# Reading a minibinder's interface with a CdvA-like coiled coil

The target is a CdvA-like coiled-coil domain-containing protein from Sulfolobaceae.

Target sequence: MTKELTPLERLQLMIPGYRGYKTKDLIRQDDFLIRSSVKNKLELTLNKIAEVEAQIASSSPFSPELKKLETLASKIRTVIGDVASAQGGGADVYSRWKVTVEALDEIVKNDLDMVTVAEEVYNSLSSGKVEDVSLKIDQLKKIISKRQQLFFPPEYR

Starting binder sequence: SGLSKEEQSELLARVLGKVIRALQGAFNQVKEVEDKVSYLRIIVRIYKYMLYEAEKIDPKSQLVKDTKKSIKEHEALLAVYEKKWAEIQAAQ

The two are predicted to dock like this:
Amino acid sequence: MTKELTPLERLQLMIPGYRGYKTKDLIRQDDFLIRSSVKNKLELTLNKIAEVEAQIASSSPFSPELKKLETLASKIRTVIGDVASAQGGGADVYSRWKVTVEALDEIVKNDLDMVTVAEEVYNSLSSGKVEDVSLKIDQLKKIISKRQQLFFPPEYR
Amino acid sequence: SGLSKEEQSELLARVLGKVIRALQGAFNQVKEVEDKVSYLRIIVRIYKYMLYEAEKIDPKSQLVKDTKKSIKEHEALLAVYEKKWAEIQAAQ
């Protein structure tokens, strides 16, 4: 009987080169891969929004749906900024604290959640409900916000 | 799909150029600064989408150069209106 893939194995299929923070020297590489993957997916989502806005504006430039899509795009741009500034493992503080095996597993699980939800944001735009996409963006913001704390020892969170 | 790179760029520019002109018209007709900001944000996003598609077709094309210039110009205008909107909100 085959077992389900671990979070690390799932991430490695989605992001070739991700190694799960196995050593301190690899933390920055894996952090960059994760943040870049999420950022790229969100930028592709902005391109999908622009395509929808173009379709609407070609015949209905005063449609209230344009304002709804602009609000959604503004949320996505904020999240792109959040993920770009959410560098993990690169701060001088980490040189003084040791990350346990359990903490690494938690970071890897959070990274899987982050990449998965970013993919869902992208895919959900094709189904067309702005409110559903907006809820997934809110979920993604929480996962990104939590990520920074996971690189600190629990007593400093 | 049988189009040359030059023909693809021309089609892209015509389709999205028409959309941008419609949005510029809407920008001119709305009176509230908040609404003008919204339309400028959409215009900039569509120019960035045009740039993305134009770079896939031919990154050295004149369309890429022109689109980058249009983005800079509209971002400058957007910054002006965003400042005006911020001043209005602060006065309330």

Every structure and binding effect described here is predicted by computation, not measured.

## The contact faces of helices 1 and 2

Problem: For predicted binding, is serine in place of the binder's Tyr49 an upgrade or a downgrade?

Solution: A downgrade, so the starting design remains the incumbent, the best so far and the base for further mutations. On binder helix 2, Tyr49 lies against target Asn47, Ala50 and Glu51. With serine, the binder has no reliable placement, probably because so short a side chain cannot cover that patch.

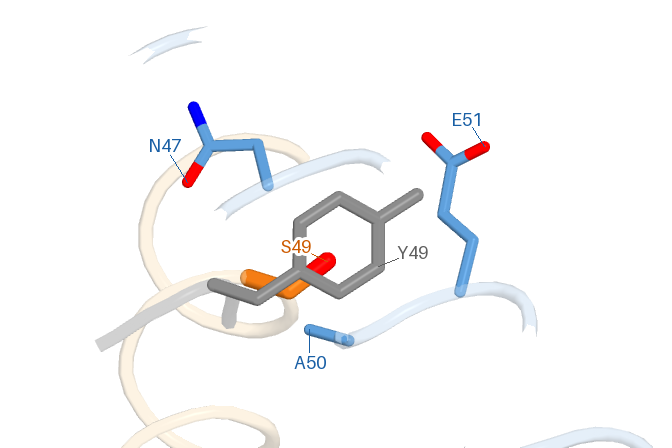
Serine (orange) in place of Tyr49 (gray), with target Asn47, Ala50 and Glu51 (blue). Each close-up shows one of several predicted models, with close polar atoms joined by dashes; the text counts only contacts that most of the models share.

Problem: Compared with the incumbent, does phenylalanine in place of Val19 improve binding?

Solution: No, predicted binding declines sharply. Val19, on binder helix 1, rests on target Ala54. The candidate's docking is uncertain, which suggests that an aromatic ring needs more room than the gap between the helices offers.

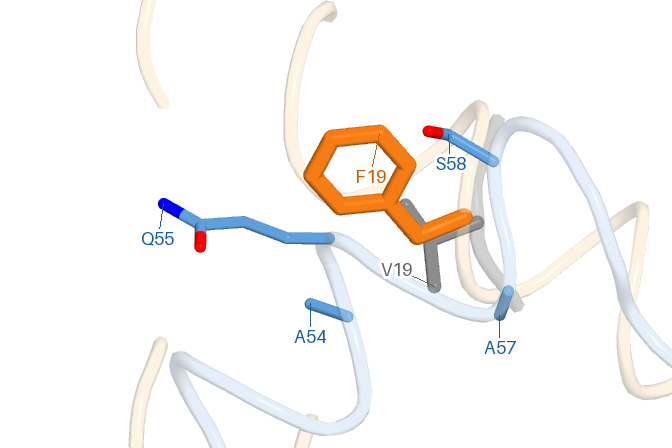
Phenylalanine in place of Val19, with target Ala54, Gln55, Ala57 and Ser58.

Problem: Does leucine in place of Val19, together with lysine in place of Arg45, enhance binding?

Solution: No, it greatly reduces predicted binding. Arg45, on binder helix 2, touches target Ala50 and Ala73 and forms a salt bridge with target Glu53. No dependable complex emerges for this candidate. Leucine may crowd target Ala54, or lysine may keep the charge without arginine's reach, but the two effects cannot be separated.

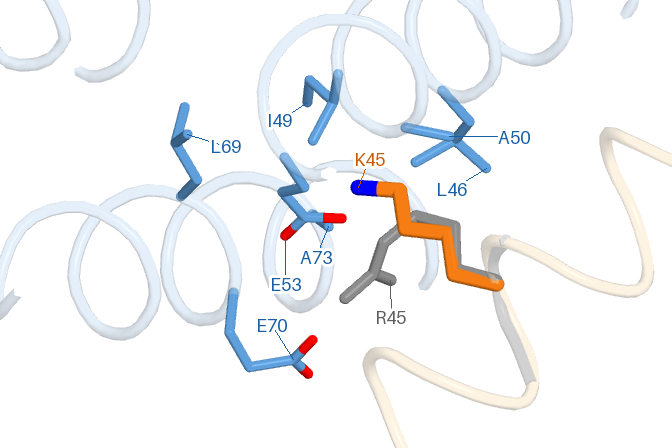
Lysine in place of Arg45, overlaid on the incumbent's pose, with target Ala50, Glu53, Glu70 and Ala73.

Problem: Is the candidate with glutamine in place of Ala26 and glutamate in place of Lys48 a stronger binder?

Solution: No, it is predicted to be far weaker. Binder Ala26, on helix 1, meets Phe62 in a target loop, while binder Lys48, on helix 2, sits near the like-charged target Arg77. Glutamate should relieve that repulsion, yet the candidate finds no clear position. Crowding by glutamine is plausible, though either mutation could be responsible.

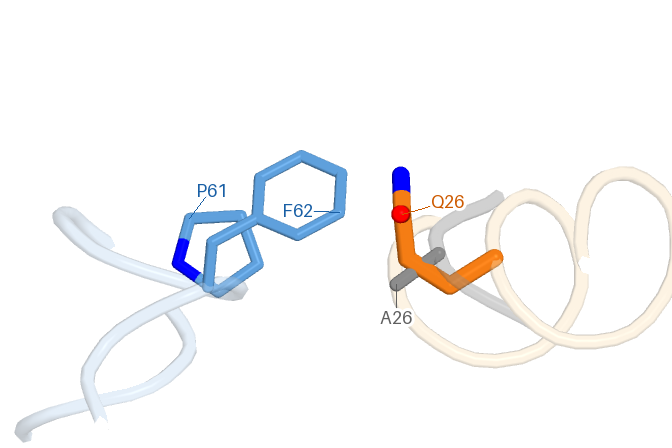
Glutamine in place of Ala26, with target Pro61 and Phe62.

Problem: Is tryptophan in place of Leu23, with asparagine in place of Arg41, an upgrade over the incumbent?

Solution: No, it is a large predicted downgrade. Binder Leu23, on helix 1, contacts target Ala57, and binder Arg41, on helix 2, lies along target Glu70. The mutated binder cannot be placed with confidence. Tryptophan's bulk, the loss of a positive charge beside glutamate, or both may be the cause.

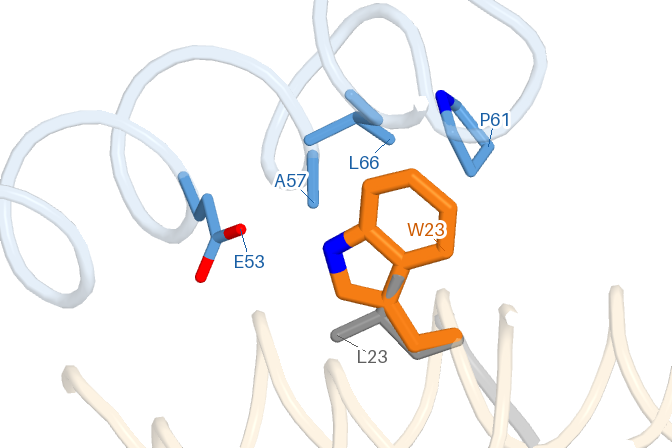
Tryptophan in place of Leu23, overlaid on the incumbent's pose, with target Glu53, Ala57, Pro61 and Leu66.

Problem: For binding, is glutamine in place of Tyr52 an upgrade or a downgrade?

Solution: Neither; it is a predicted sideways move, and the incumbent stays. Tyr52, on binder helix 2, leans on target Asn47. Glutamine hydrogen bonds to that residue instead, and binder Tyr49 gains a hydrogen bond to target Glu51. In this setting, polar bonds appear to offset the lost ring.

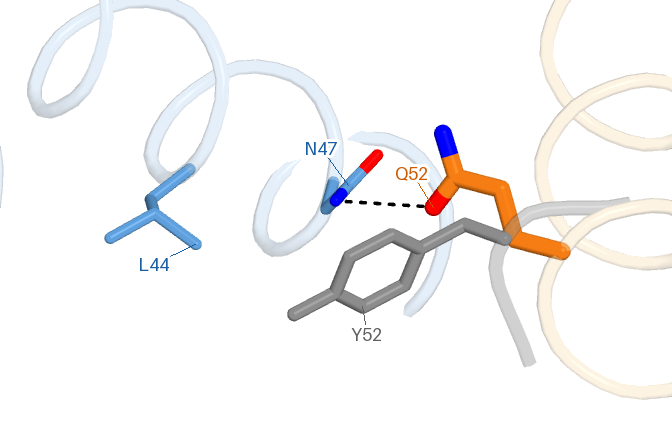
Glutamine in place of Tyr52, with target Leu44 and Asn47.

Problem: Compared with the incumbent, does alanine in place of Leu23 improve binding?

Solution: No, computed binding falls steeply. Leucine reaches target Ala57, whereas the alanine candidate has no well-defined docking. A lone methyl group probably leaves unfilled the space that leucine's hydrophobic branch occupies.

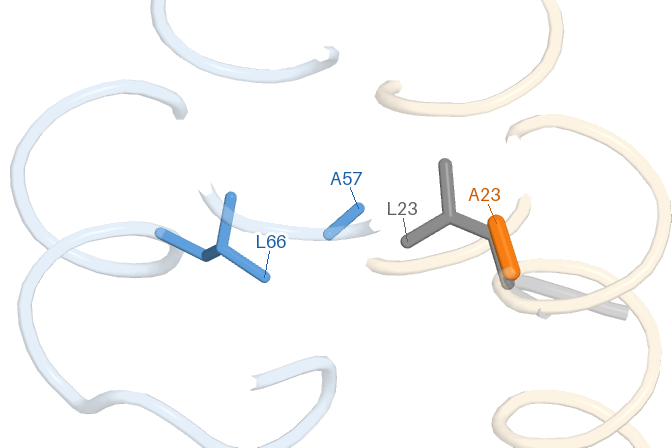
Alanine in place of Leu23, with target Ala57 and Leu66.

Problem: Does tryptophan in place of Val19 enhance binding?

Solution: No, it severely reduces modelled binding. Valine's contact with target Ala54 gives way to an uncertain complex. As with phenylalanine, the likely problem is a large ring wedging the helices apart.

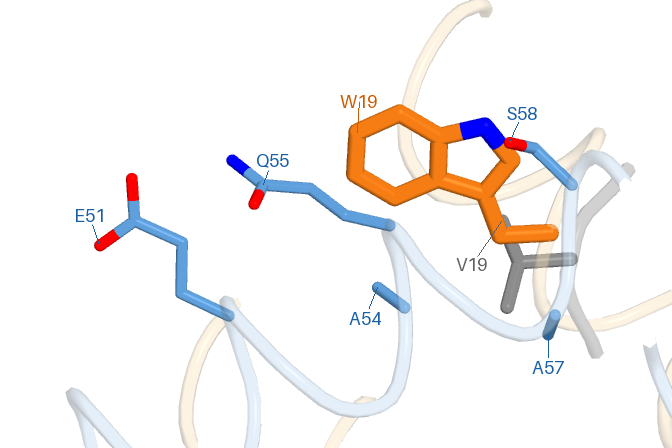
Tryptophan in place of Val19, with target Glu51, Ala54, Gln55, Ala57 and Ser58.

Problem: Is the candidate with valine in place of Arg45 a stronger binder?

Solution: No, it is expected to be much weaker. Valine removes a positive charge near target Arg77, but it cannot form the salt bridge to target Glu53, and the binder's placement becomes doubtful. Arginine's charge and its span across target Ala50 and Ala73 apparently outweigh the repulsion.

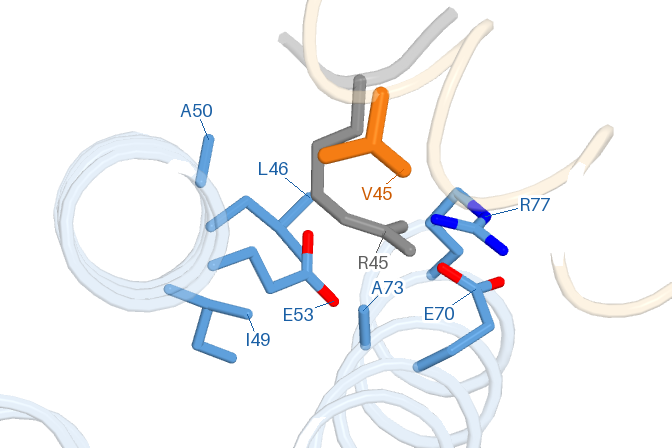
Valine in place of Arg45, with target Ala50, Glu53, Ala73 and Arg77.

## Around the target's loop and the following helix

Problem: Is glutamate in place of Gln29, with tryptophan in place of Tyr81, an upgrade over the incumbent?

Solution: Yes, it is a predicted upgrade, and both mutations carry forward. On binder helix 1, glutamate lies against target Phe62 just as glutamine does. Position 81, on binder helix 3, makes no lasting target contact with either ring. The contacts do not explain the gain, and neither mutation can take sole credit.

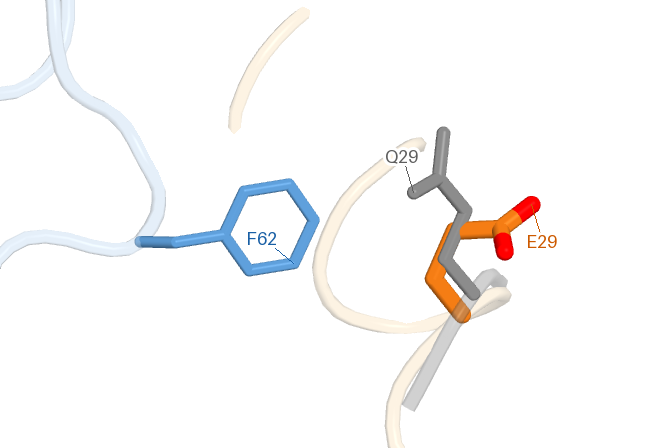
Glutamate in place of Gln29, with target Phe62.

Problem: For binding, is isoleucine in place of Leu23, with threonine in place of Arg41, an upgrade or a downgrade?

Solution: A large predicted downgrade. In the incumbent, Leu23 touches target Ala57, and Arg41 now forms a salt bridge with target Glu70. The candidate lacks a trustworthy bound arrangement. Threonine cannot make that bridge, and isoleucine's branching close to the backbone may fit poorly, so either could contribute.

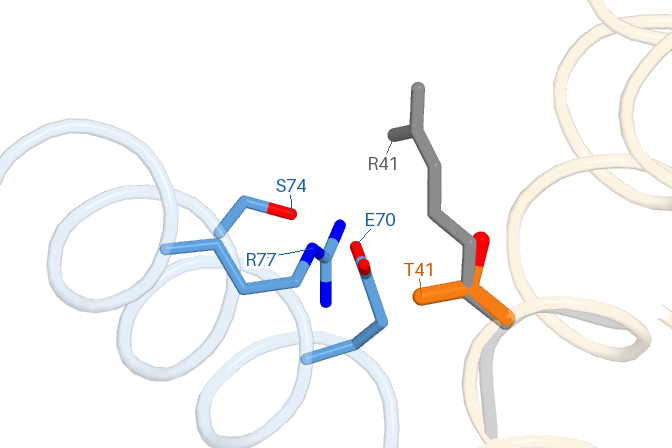
Threonine in place of Arg41, overlaid on the incumbent's pose, with target Glu70, Ser74 and Arg77.

Problem: Compared with the incumbent, does phenylalanine in place of Ala26 improve binding?

Solution: No, predicted binding drops a long way. Alanine already touches target Phe62, and although two rings might stack, the candidate settles into no convincing position. There seems to be little spare room, which also fits the earlier candidate carrying glutamine here.

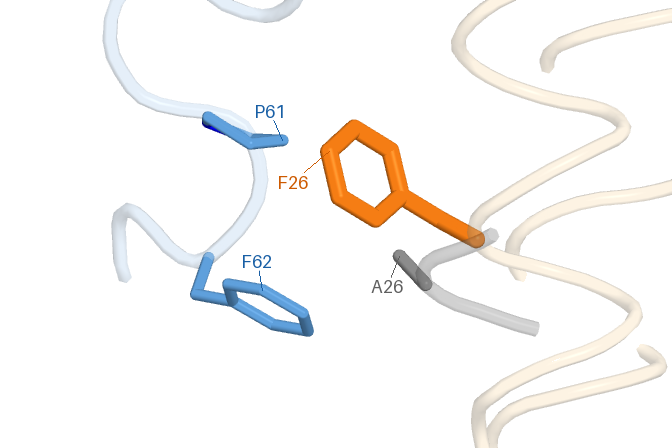
Phenylalanine in place of Ala26, with target Pro61 and Phe62.

Problem: Does isoleucine in place of Ser38 enhance binding?

Solution: Yes, it enhances predicted binding and joins the incumbent. Serine, on binder helix 2, only grazes target Lys67 and Glu70. Isoleucine presses against both, and binder Arg45 gains a salt bridge to target Glu70. Charged side chains have hydrocarbon stems, which probably give isoleucine a suitable surface.

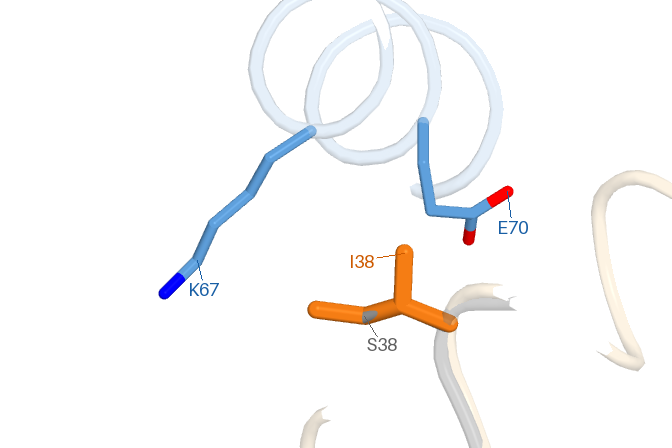
Isoleucine in place of Ser38, with target Lys67 and Glu70.

## Along the target helix from Leu44 to Ser58

Problem: On this incumbent, does glutamine in place of Tyr52 make a stronger binder?

Solution: No, it is now predicted to be far weaker. Glutamine again hydrogen bonds to target Asn47, and binder Tyr49 to target Glu51. This time, however, the tyrosine being replaced also covers target Leu44. Losing that hydrophobic contact may be why a once neutral mutation is now costly.

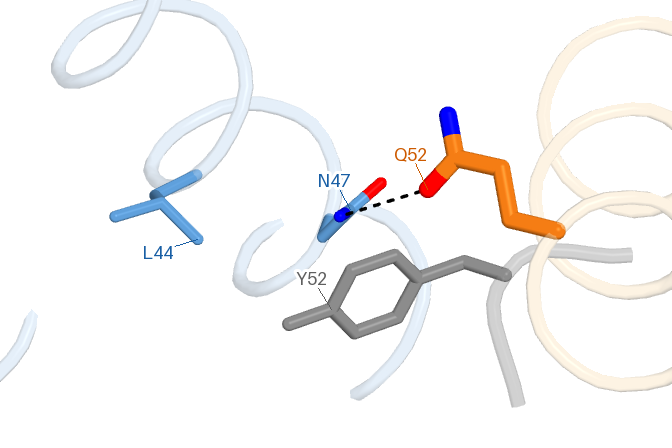
Glutamine in place of Tyr52, with target Leu44 and Asn47.

Problem: Is isoleucine in place of Val19 an upgrade over the incumbent?

Solution: No, it is a steep predicted downgrade. Both side chains contact target Ala54 and Ser58, so the contacts alone do not explain it. Given the other enlargements at this position, even one extra carbon may be too much.

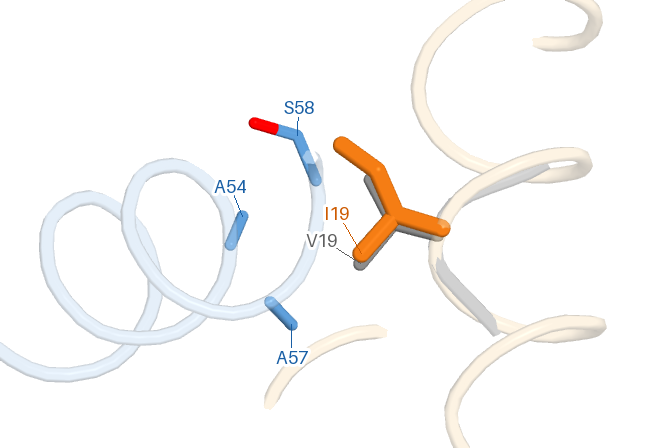
Isoleucine in place of Val19, with target Ala54, Ala57 and Ser58.

Problem: For binding, is glycine in place of Val19 an upgrade or a downgrade?

Solution: A predicted upgrade, and this candidate becomes the incumbent. Glycine gives up valine's packing and only brushes target Ala54, Ala57 and Ser58. In exchange, binder Lys18 reaches target Ser58, binder Ala22 meets target Pro61, and binder Ile46 adds target Ala50. Glycine usually costs helix stability, but removing the side chain here seems to let the surrounding surfaces close together.

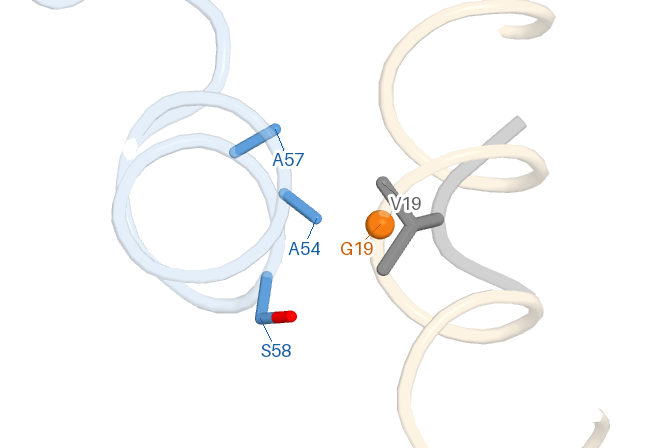
Glycine in place of Val19, with target Ala54, Ala57 and Ser58.

## The middle of the helix 2 contact face

Problem: Compared with the incumbent, does histidine in place of Tyr39, with arginine in place of Ile42, improve binding?

Solution: No, computed binding declines heavily. Tyrosine's hydrogen bond to the backbone of target Pro61 gives way to histidine resting on target Phe62. Arginine keeps isoleucine's contacts with target Leu66 and Glu70 and adds a salt bridge to the latter, but loses target Glu53. Binder Asp35 also loses its bridge to target Lys67, and binder Ile38 its hold on target Lys67 and Glu70. The new bridge apparently cannot repay this disruption, which cannot be assigned to either mutation alone.

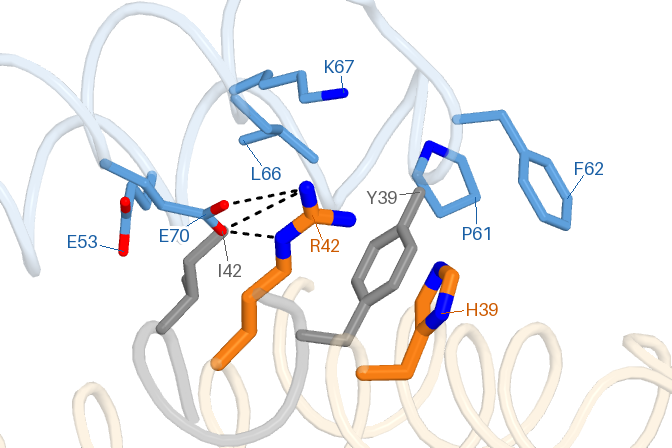
Histidine in place of Tyr39 and arginine in place of Ile42, with target Glu53, Pro61, Phe62, Leu66, Lys67 and Glu70.

## The whole interface

The best design has glycine in place of Val19, glutamate in place of Gln29, isoleucine in place of Ser38 and tryptophan in place of Tyr81. It is predicted to bind far better than the start, with a confidently modelled interface.

Final binder sequence: SGLSKEEQSELLARVLGKGIRALQGAFNEVKEVEDKVIYLRIIVRIYKYMLYEAEKIDPKSQLVKDTKKSIKEHEALLAVWEKKWAEIQAAQ

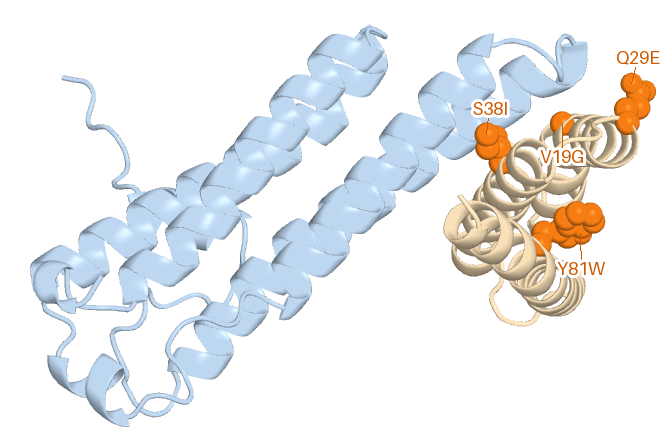
The final complex, with the target pale blue, the binder pale orange and side chains that differ from the start as orange spheres.

On binder helix 1, the predictions favor a close fit: glycine at 19 opposite target Ala54, leucine at 23 against target Ala57, and a small alanine at 26 beside target Phe62. Binder Glu29 is supported only in combination with Trp81 on helix 3.

On binder helix 2, they favor hydrophobic isoleucine at 38 against target Lys67 and Glu70, a long, positive arginine at 45 bridging target Glu53 and Glu70, and tyrosine rings at 49 and 52 along the target's Leu44 to Glu51 stretch. Binder Tyr39, Arg41 and Ile42 also look worth keeping, for their hydrogen bond, salt bridge and packing respectively, although that evidence comes from paired mutations.

The predictions disfavor adding bulk at binder positions 19 and 26, shortening the side chains at 23, 45 and 49, and giving up established hydrophobic packing for a new polar bond.